Q: The target is protein TonB: MRLSKISVFFIMGVMTGCASVPLNVYYDHEVTAPATPFNRVKPDYPPSAARNNISGFIVADLVIAENGTVEAINIIESVPSGVFDKNGENAIKKWQYKPARLNGEPVKQYTKVRLDWNI
The starting binder is this nanobody: ELQLVESGGGLVQAGGSLTVSCAASGFISDDYAFGWSRQAPGKERELVAMISSGGYTVYADTVEGRFTISRDNAKNTLYLQMNSLKPEDTAMYYCVARDESSTINVNKPDEYWGQGTQVTVSG

Computed backbone of the complex, before any changes:
Amino acid sequence: MRLSKISVFFIMGVMTGCASVPLNVYYDHEVTAPATPFNRVKPDYPPSAARNNISGFIVADLVIAENGTVEAINIIESVPSGVFDKNGENAIKKWQYKPARLNGEPVKQYTKVRLDWNI
Amino acid sequence: ELQLVESGGGLVQAGGSLTVSCAASGFISDDYAFGWSRQAPGKERELVAMISSGGYTVYADTVEGRFTISRDNAKNTLYLQMNSLKPEDTAMYYCVARDESSTINVNKPDEYWGQGTQVTVSG
């Protein structure tokens, strides 16, 4: 299996294999400076939801890349199911963060967000 | 709703110092970052300094070492101490708040802006 650029760095010398290689994506408590939002464009309200006075939310796990862009979006909760997902993803993919840093070096970070649409 | 009111702007000689203040009132979340942006005539707004909700500070390269941002949480007041002022620092200075919460209300603004205070540096 091909590993991403993350695999081997986490521990070790180049000459010999590592037993296992954690992803080089960190949780906020594992970094010296967490990723912070810099520009978060707002998602649109889906027109049919707005016309029908439907409120709701999504919860998503994100990976914030070393350059502050959103590298991955995983929606883990969507209420009502399927209603806000696309509009949420379309906005989140444009978000920009100041990246997380571990001992001065930019690193990838997991973060969790919730987006609420209220009418 | 969060309101931001700047004060302390004025005319100052090059090489001088000035402190601008921003009073915050209304609903103030622990998740807000607070900072200063400026706009010179004919130019785009630019970030000058920011304190994140976690207390981390960031400065524009053009002001680092000369300007200091601070806040007094008891007074809900943000300060920008500007030293070694140059004519290029002449601008309208805006207080800005950004919501850094991981829960985003999509119907409400993520940023709140004051009306600005003019700083003019004569040379």
């Amino acid at each position: 299996m091909r590993l991403s650029k993350i695999s081997v760095f986490f521990i070790m010398g180049v000459m010999t294999g590592c037993a296992s290689v954690p992803l080089n994506v960190y949780y906020d408590h594992e970094v010296t400076a967490p990723a912070t939002p810099f520009n978060r464009v707002k998602p649109d309200y889906p027109p049919s939801a707005a016309r029908n006075n439907i409120s709701g939310f999504i919860v998503a796990d994100l990976v914030i890349a070393e350059n502050g862009t959103v590298e991955a979006i995983n929606i883990i909760e969507s209420v009502p199911s399927g209603v806000f997902d696309k509009n949420g993803e379309n906005a989140i993919k444009k978000w920009q963060y100041k990246p997380a840093r571990l001992n001065g070096e930019p690193v990838k970070q997991y973060t969790k967000v919730r987006l609420d649409w209220n009418i | 709703e969060l309101q931001l009111v700047e004060s302390g702007g004025g005319l100052v000689q090059a090489g001088g110092s000035l402190t601008v203040s921003c009073a915050a009132s209304g609903f103030i979340s622990d998740d807000y970052a607070f900072g200063w942006s400026r706009q010179a005539p004919g130019k785009e707004r630019e970030l000058v300094a920011m304190i994140s909700s976690g207390g981390y500070t960031v400065y524009a390269d053009t002001v680092e070492g000369r300007f200091t941002i601070s806040r007094d949480n008891a007074k809900n007041t943000l300060y920008l101490q500007m030293n070694s002022l140059k004519p290029e620092d002449t601008a309208m200075y805006y207080c800005v708040a950004r919501d850094e919460s991981s829960t985003i209300n999509v119907n409400k603004p993520d940023e709140y802006w004051g009306q600005g205070t003019q700083v003019t540096v004569s040379g």

A: Every structure and binding outcome here is a prediction from a modelled interface, not a measurement.

Q: Would I regret ordering the binder replacements R98I, I104V and K108G together?

A: Probably; predicted binding worsens. I98 leans more on target F38, V104 trades target V113 for K42 and L115, and G108 keeps the backbone hydrogen bond to K42. Binder D110 loses its salt bridge to K42. No single cause is isolated, and the starting design remains the reference, the best so far.

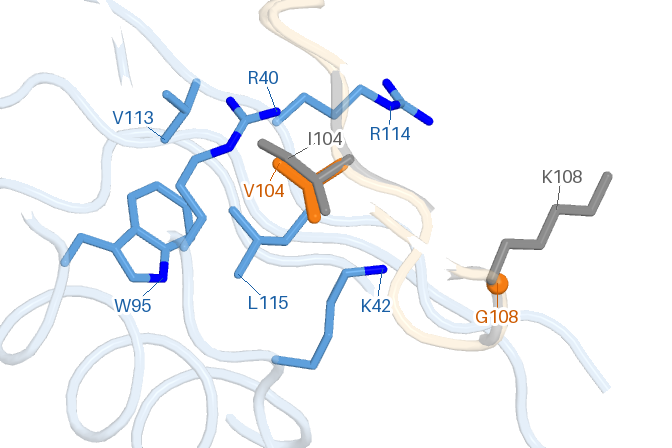
I104V and K108G, with old side chains gray, new ones orange, and target residues including K42 and V113 blue. The close-ups each come from a single predicted structure, whose polar contacts are dashed; only those that persist from model to model count as bonds in the text.

Q: How is binding affected by R98W?

A: Very negatively, in the prediction. Binder R98 only grazes target F38, and the variant cannot be placed reliably, so contacts don't explain the drop.

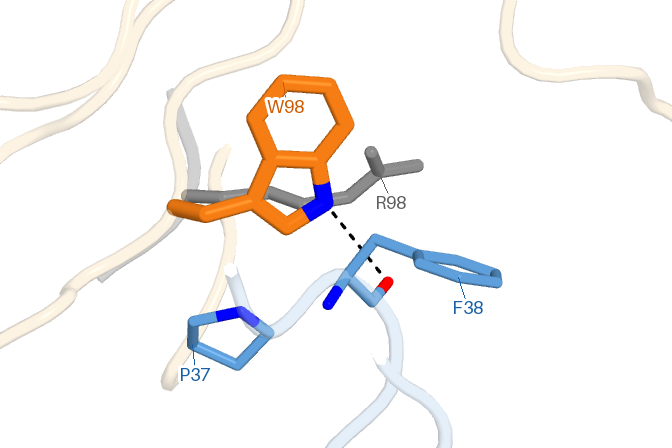
R98W beside target P37 and F38.

Q: True or false: S102Q, I104Y and K108D together favor binding.

A: False; they are predicted to disfavor it. In the reference, S102 and I104 pair backbones with target R114 and D116, and K108's backbone bonds to target K42. The variant's placement is uncertain, but tyrosine may crowd the space between target R40, W95 and V113.

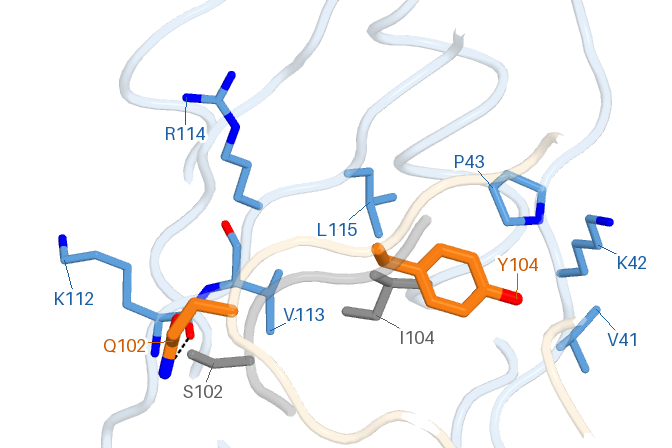
I104Y and S102Q near target K42, V113 and R114.

Q: Give a verdict on D110E: tighter, looser or the same?

A: About the same, as modelled. The longer acid keeps the salt bridge to target R40 and touches K42 without bridging to it, suggesting that second bridge is dispensable. The reference keeps D110.

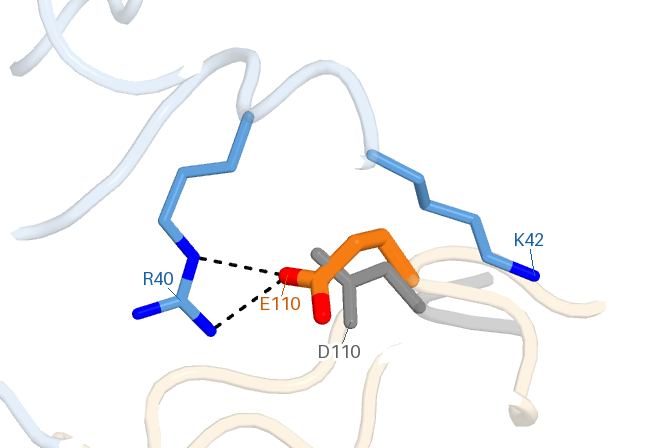
D110E with target R40 and K42.

Q: Does binding get worse or better with E100Y, V106L and K108R?

A: Much worse, the prediction says. In the reference, E100 rests on target P37, V106 nestles against target P43, D116 and W117, and K108 bonds through its backbone. All three grow, so crowding is possible, but no dependable structure shows it.

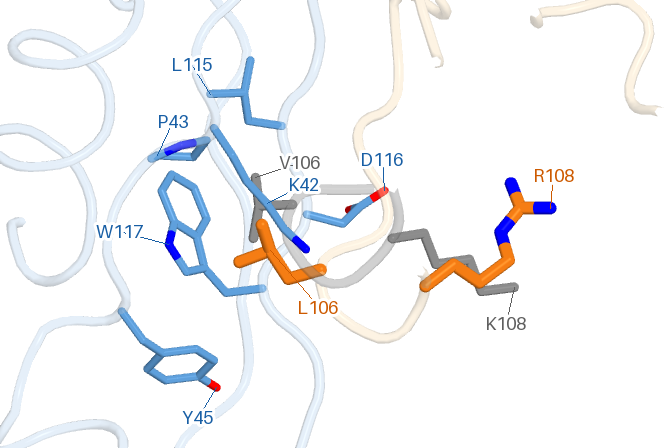
V106L and K108R near target K42, P43 and W117.

Q: Good or bad for binding: V58D?

A: Good, by prediction. This CDR2 valine lies against target K98. Aspartate keeps that contact and adds a salt bridge, so pairing with the lysine's positive charge probably explains the gain. V58D enters the reference.

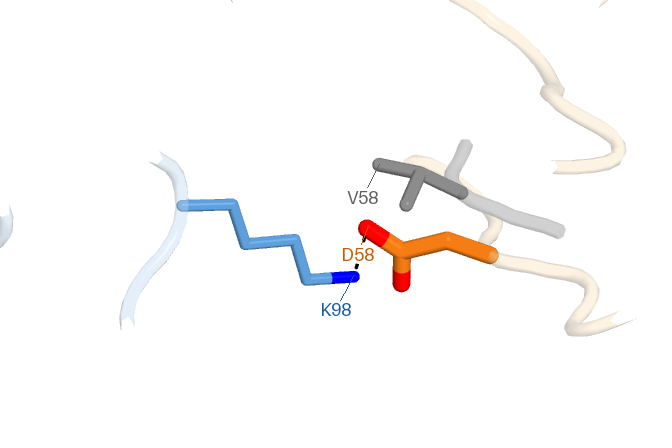
V58D beside target K98.

Q: Would I regret ordering R98E, E100L and S102E?

A: Probably; expected binding falls sharply. E98 only skims target F38, where arginine sits snugly in the reference. L100 keeps target P37 but loses T36, and binder Y56 leaves target P34. These losses may outweigh E102's new contact with target K112.

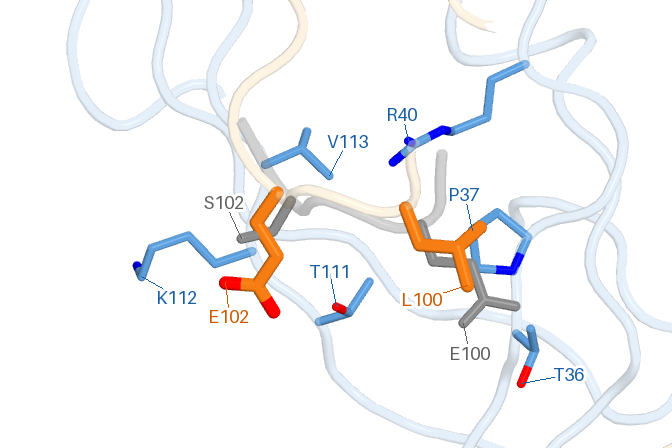
S102E and E100L near target T36, P37 and K112.

Q: How is binding affected by M50I, R98W and E100V?

A: Positively, in the prediction, and all three join the reference. I50 reaches target T36 and K98, where methionine has no lasting contact. W98 lies against target F38 and hydrogen-bonds to its backbone, while V100 keeps target P37. Binder D58 gains a salt bridge to target R101, and binder L47 and V106 pick up target K98 and L115 respectively, though the target's W95 contact and K42 salt bridge go. Since R98W alone fares badly, tryptophan seems to need the changed surroundings.

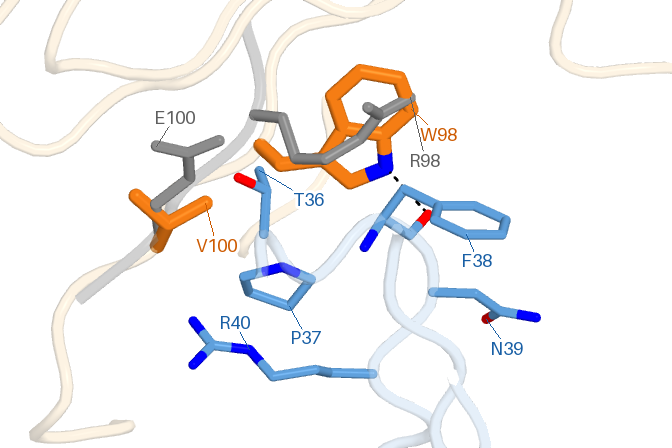
E100V and R98W near target T36, P37 and F38.

Q: True or false: S102G favors binding over the reference.

A: False; computed binding weakens. Backbone pairing with target R114 survives, but binder S101 loses its hydrogen bond to target R40, and V106 leaves target L115. Glycine's flexibility may loosen this stretch of CDR3.

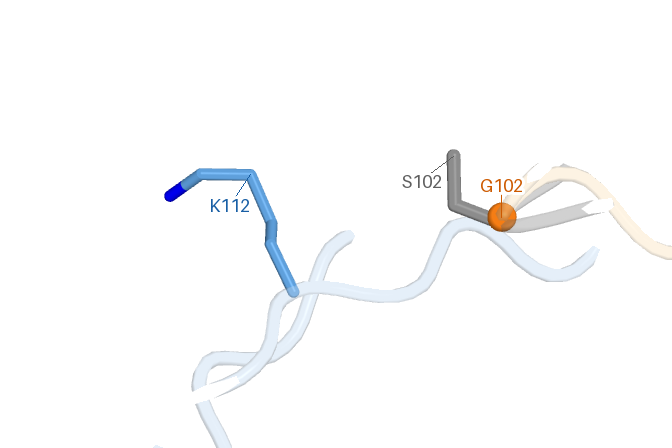
S102G beside target K112.

Q: Your verdict on I104V alone: tighter, looser or the same?

A: About the same predicted binding, so the reference stands. Valine keeps the backbone pairing and exchanges target V113 for W95, while binder V106 loses target L115. Either branched hydrophobic residue appears to fit.

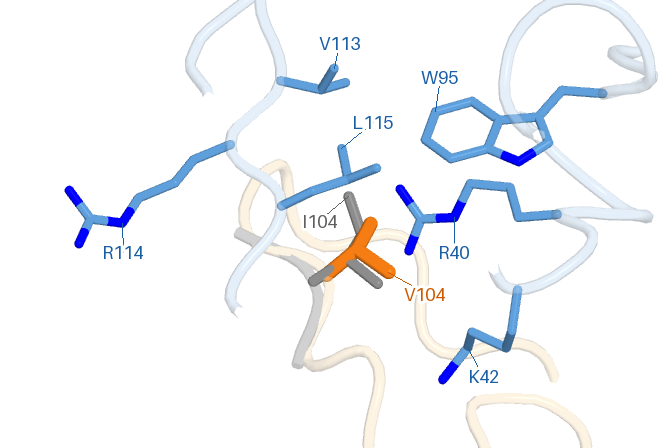
I104V among target R40, W95, V113 and L115.

Q: Does binding get worse or better with S101P?

A: Far worse, as modelled. Serine's backbone hydrogen bond to target R40 disappears, and binder I104 shifts from target K42 and V113 toward W95. Proline has no amide hydrogen and restricts the backbone, either of which could break that bond.

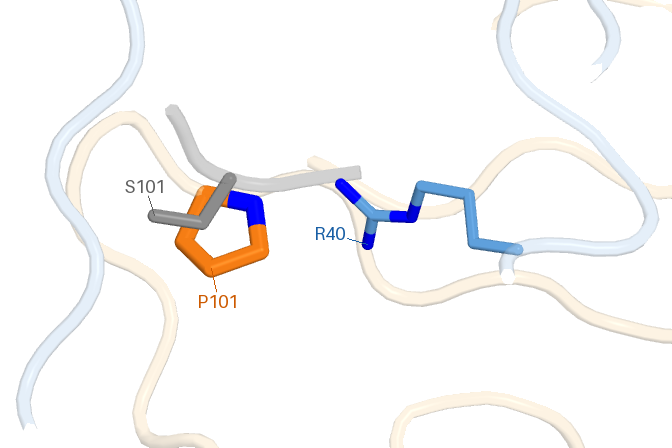
S101P beside target R40.

Q: Good or bad: V106Y, N107M and D110E?

A: Very bad, by prediction. In the reference, V106 fits among target P43, L115, D116 and W117, and N107 hydrogen-bonds to target N118's backbone. The variant has no trustworthy placement. D110E is neutral in an earlier round, so tyrosine's bulk or the loss of asparagine's polar group is the likelier cause.

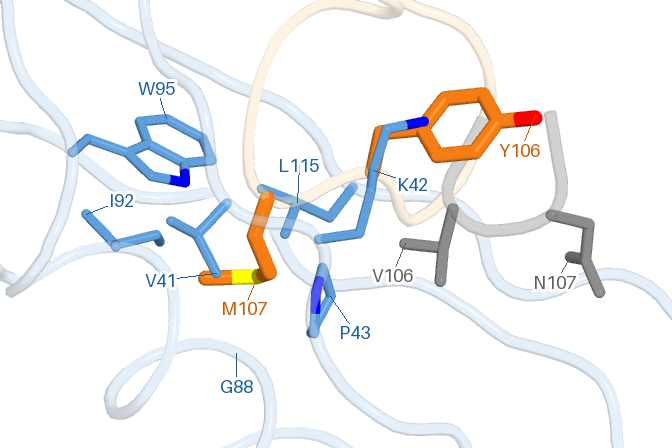
V106Y and N107M overlaid on the reference's pose, near target P43, W95 and L115.

Q: Would I regret ordering D58L, V100Q and V106L?

A: Probably; predicted binding is far weaker, and the arrangement is unclear. L58 cannot form aspartate's salt bridge to target R101, Q100 brings a polar group toward target P37, and L106 may crowd target P43 and W117. Their effects cannot be separated.

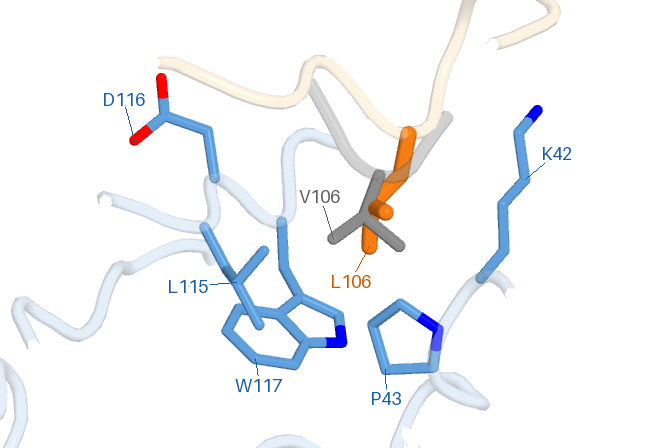
V106L near target P43, L115 and W117.

Q: How is binding affected by Y56F?

A: Hardly at all, in the prediction. Both rings lie along target T32, A33 and P34, so the hydroxyl seems unimportant. The reference keeps Y56.

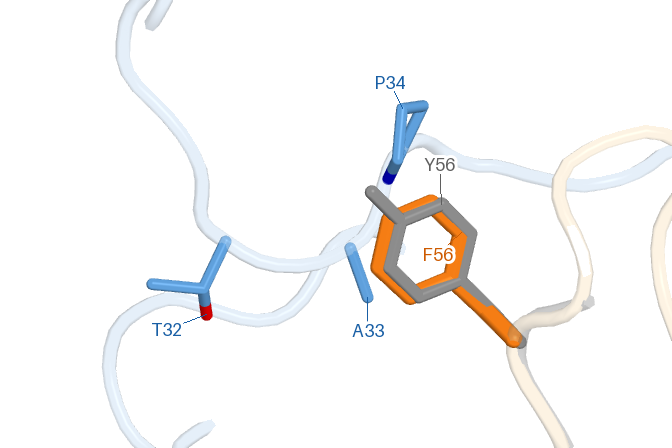
Y56F along target T32, A33 and P34.

Q: True or false: E111D favors binding.

A: True, as computed, and it joins the reference. Neither acid at this CDR3 position touches the target consistently, so contacts leave the gain unexplained.

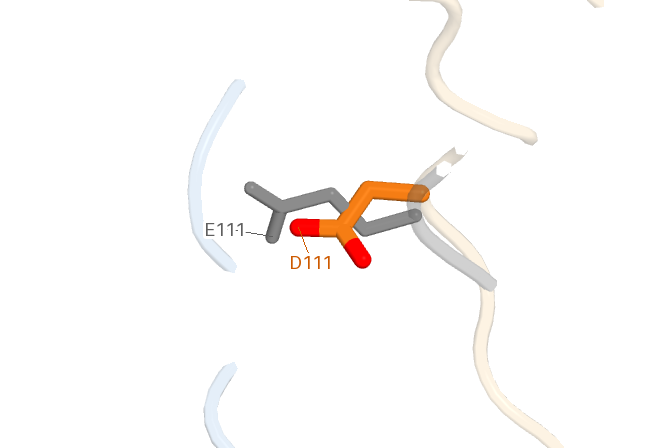
E111D, with no target residue close enough to draw.

Q: Tighter, looser or the same with D31T, T57I and I104V?

A: Tighter, by prediction, and all three are kept. Binder positions 31 in CDR1 and 57 in CDR2 make no persistent target contact before or after. V104 gives up target V113, and binder S52 gains target T36. Since I104V alone is neutral earlier, the other two may help indirectly, but this round cannot establish that.

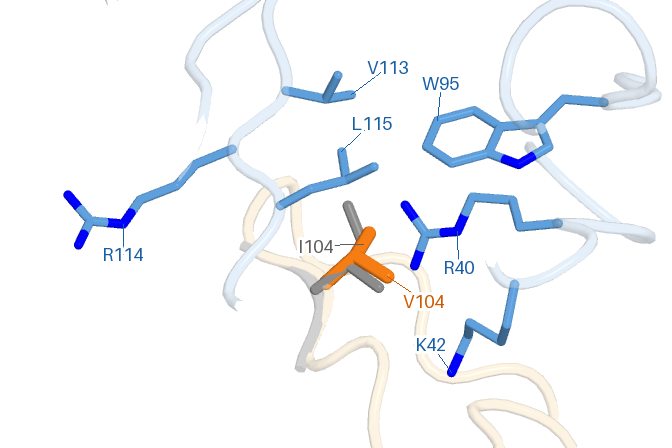
I104V among target R40, K42, V113 and L115.

Q: Which design is best overall?

A: The one carrying D31T, M50I, T57I, V58D, R98W, E100V, I104V and E111D. Its interface is confidently modelled, and it is predicted to bind far better than the start: ELQLVESGGGLVQAGGSLTVSCAASGFISDTYAFGWSRQAPGKERELVAIISSGGYIDYADTVEGRFTISRDNAKNTLYLQMNSLKPEDTAMYYCVAWDVSSTVNVNKPDDYWGQGTQVTVSG

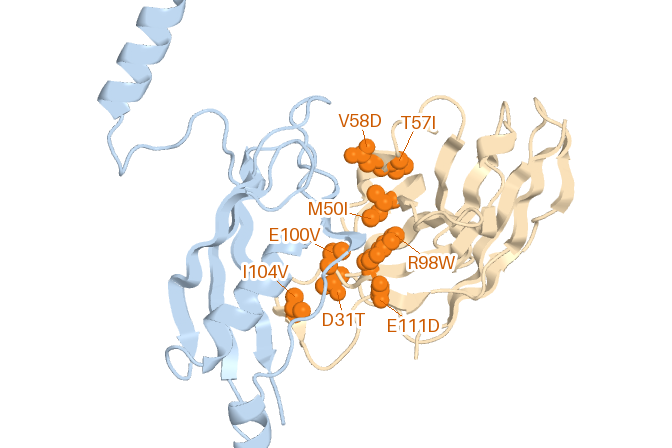
The final complex, target pale blue and binder pale orange, with side chains that differ from the start as orange spheres.

Q: What does TonB want from a binder?

A: The predictions favor a CDR3 whose backbone at 102, 104 and 106 pairs with the target strand at R114 and D116, with further backbone bonds to target R40 and K42. On the binder, that goes with serines at 101 and 102, isoleucine or valine at 104, valine at 106 and asparagine at 107.

They also favor acids facing the target's basic residues: aspartate at 58 for target K98 and R101, and either acid at 110 for target R40. An aromatic ring at 56 covers target T32 to P34. Binder W98 suits target F38 when accompanied by I50, D58 and V100.

They disfavor proline at binder 101, glycine at 102 and R98W by itself. Larger residues at 106 also look risky, though they appear only alongside other replacements.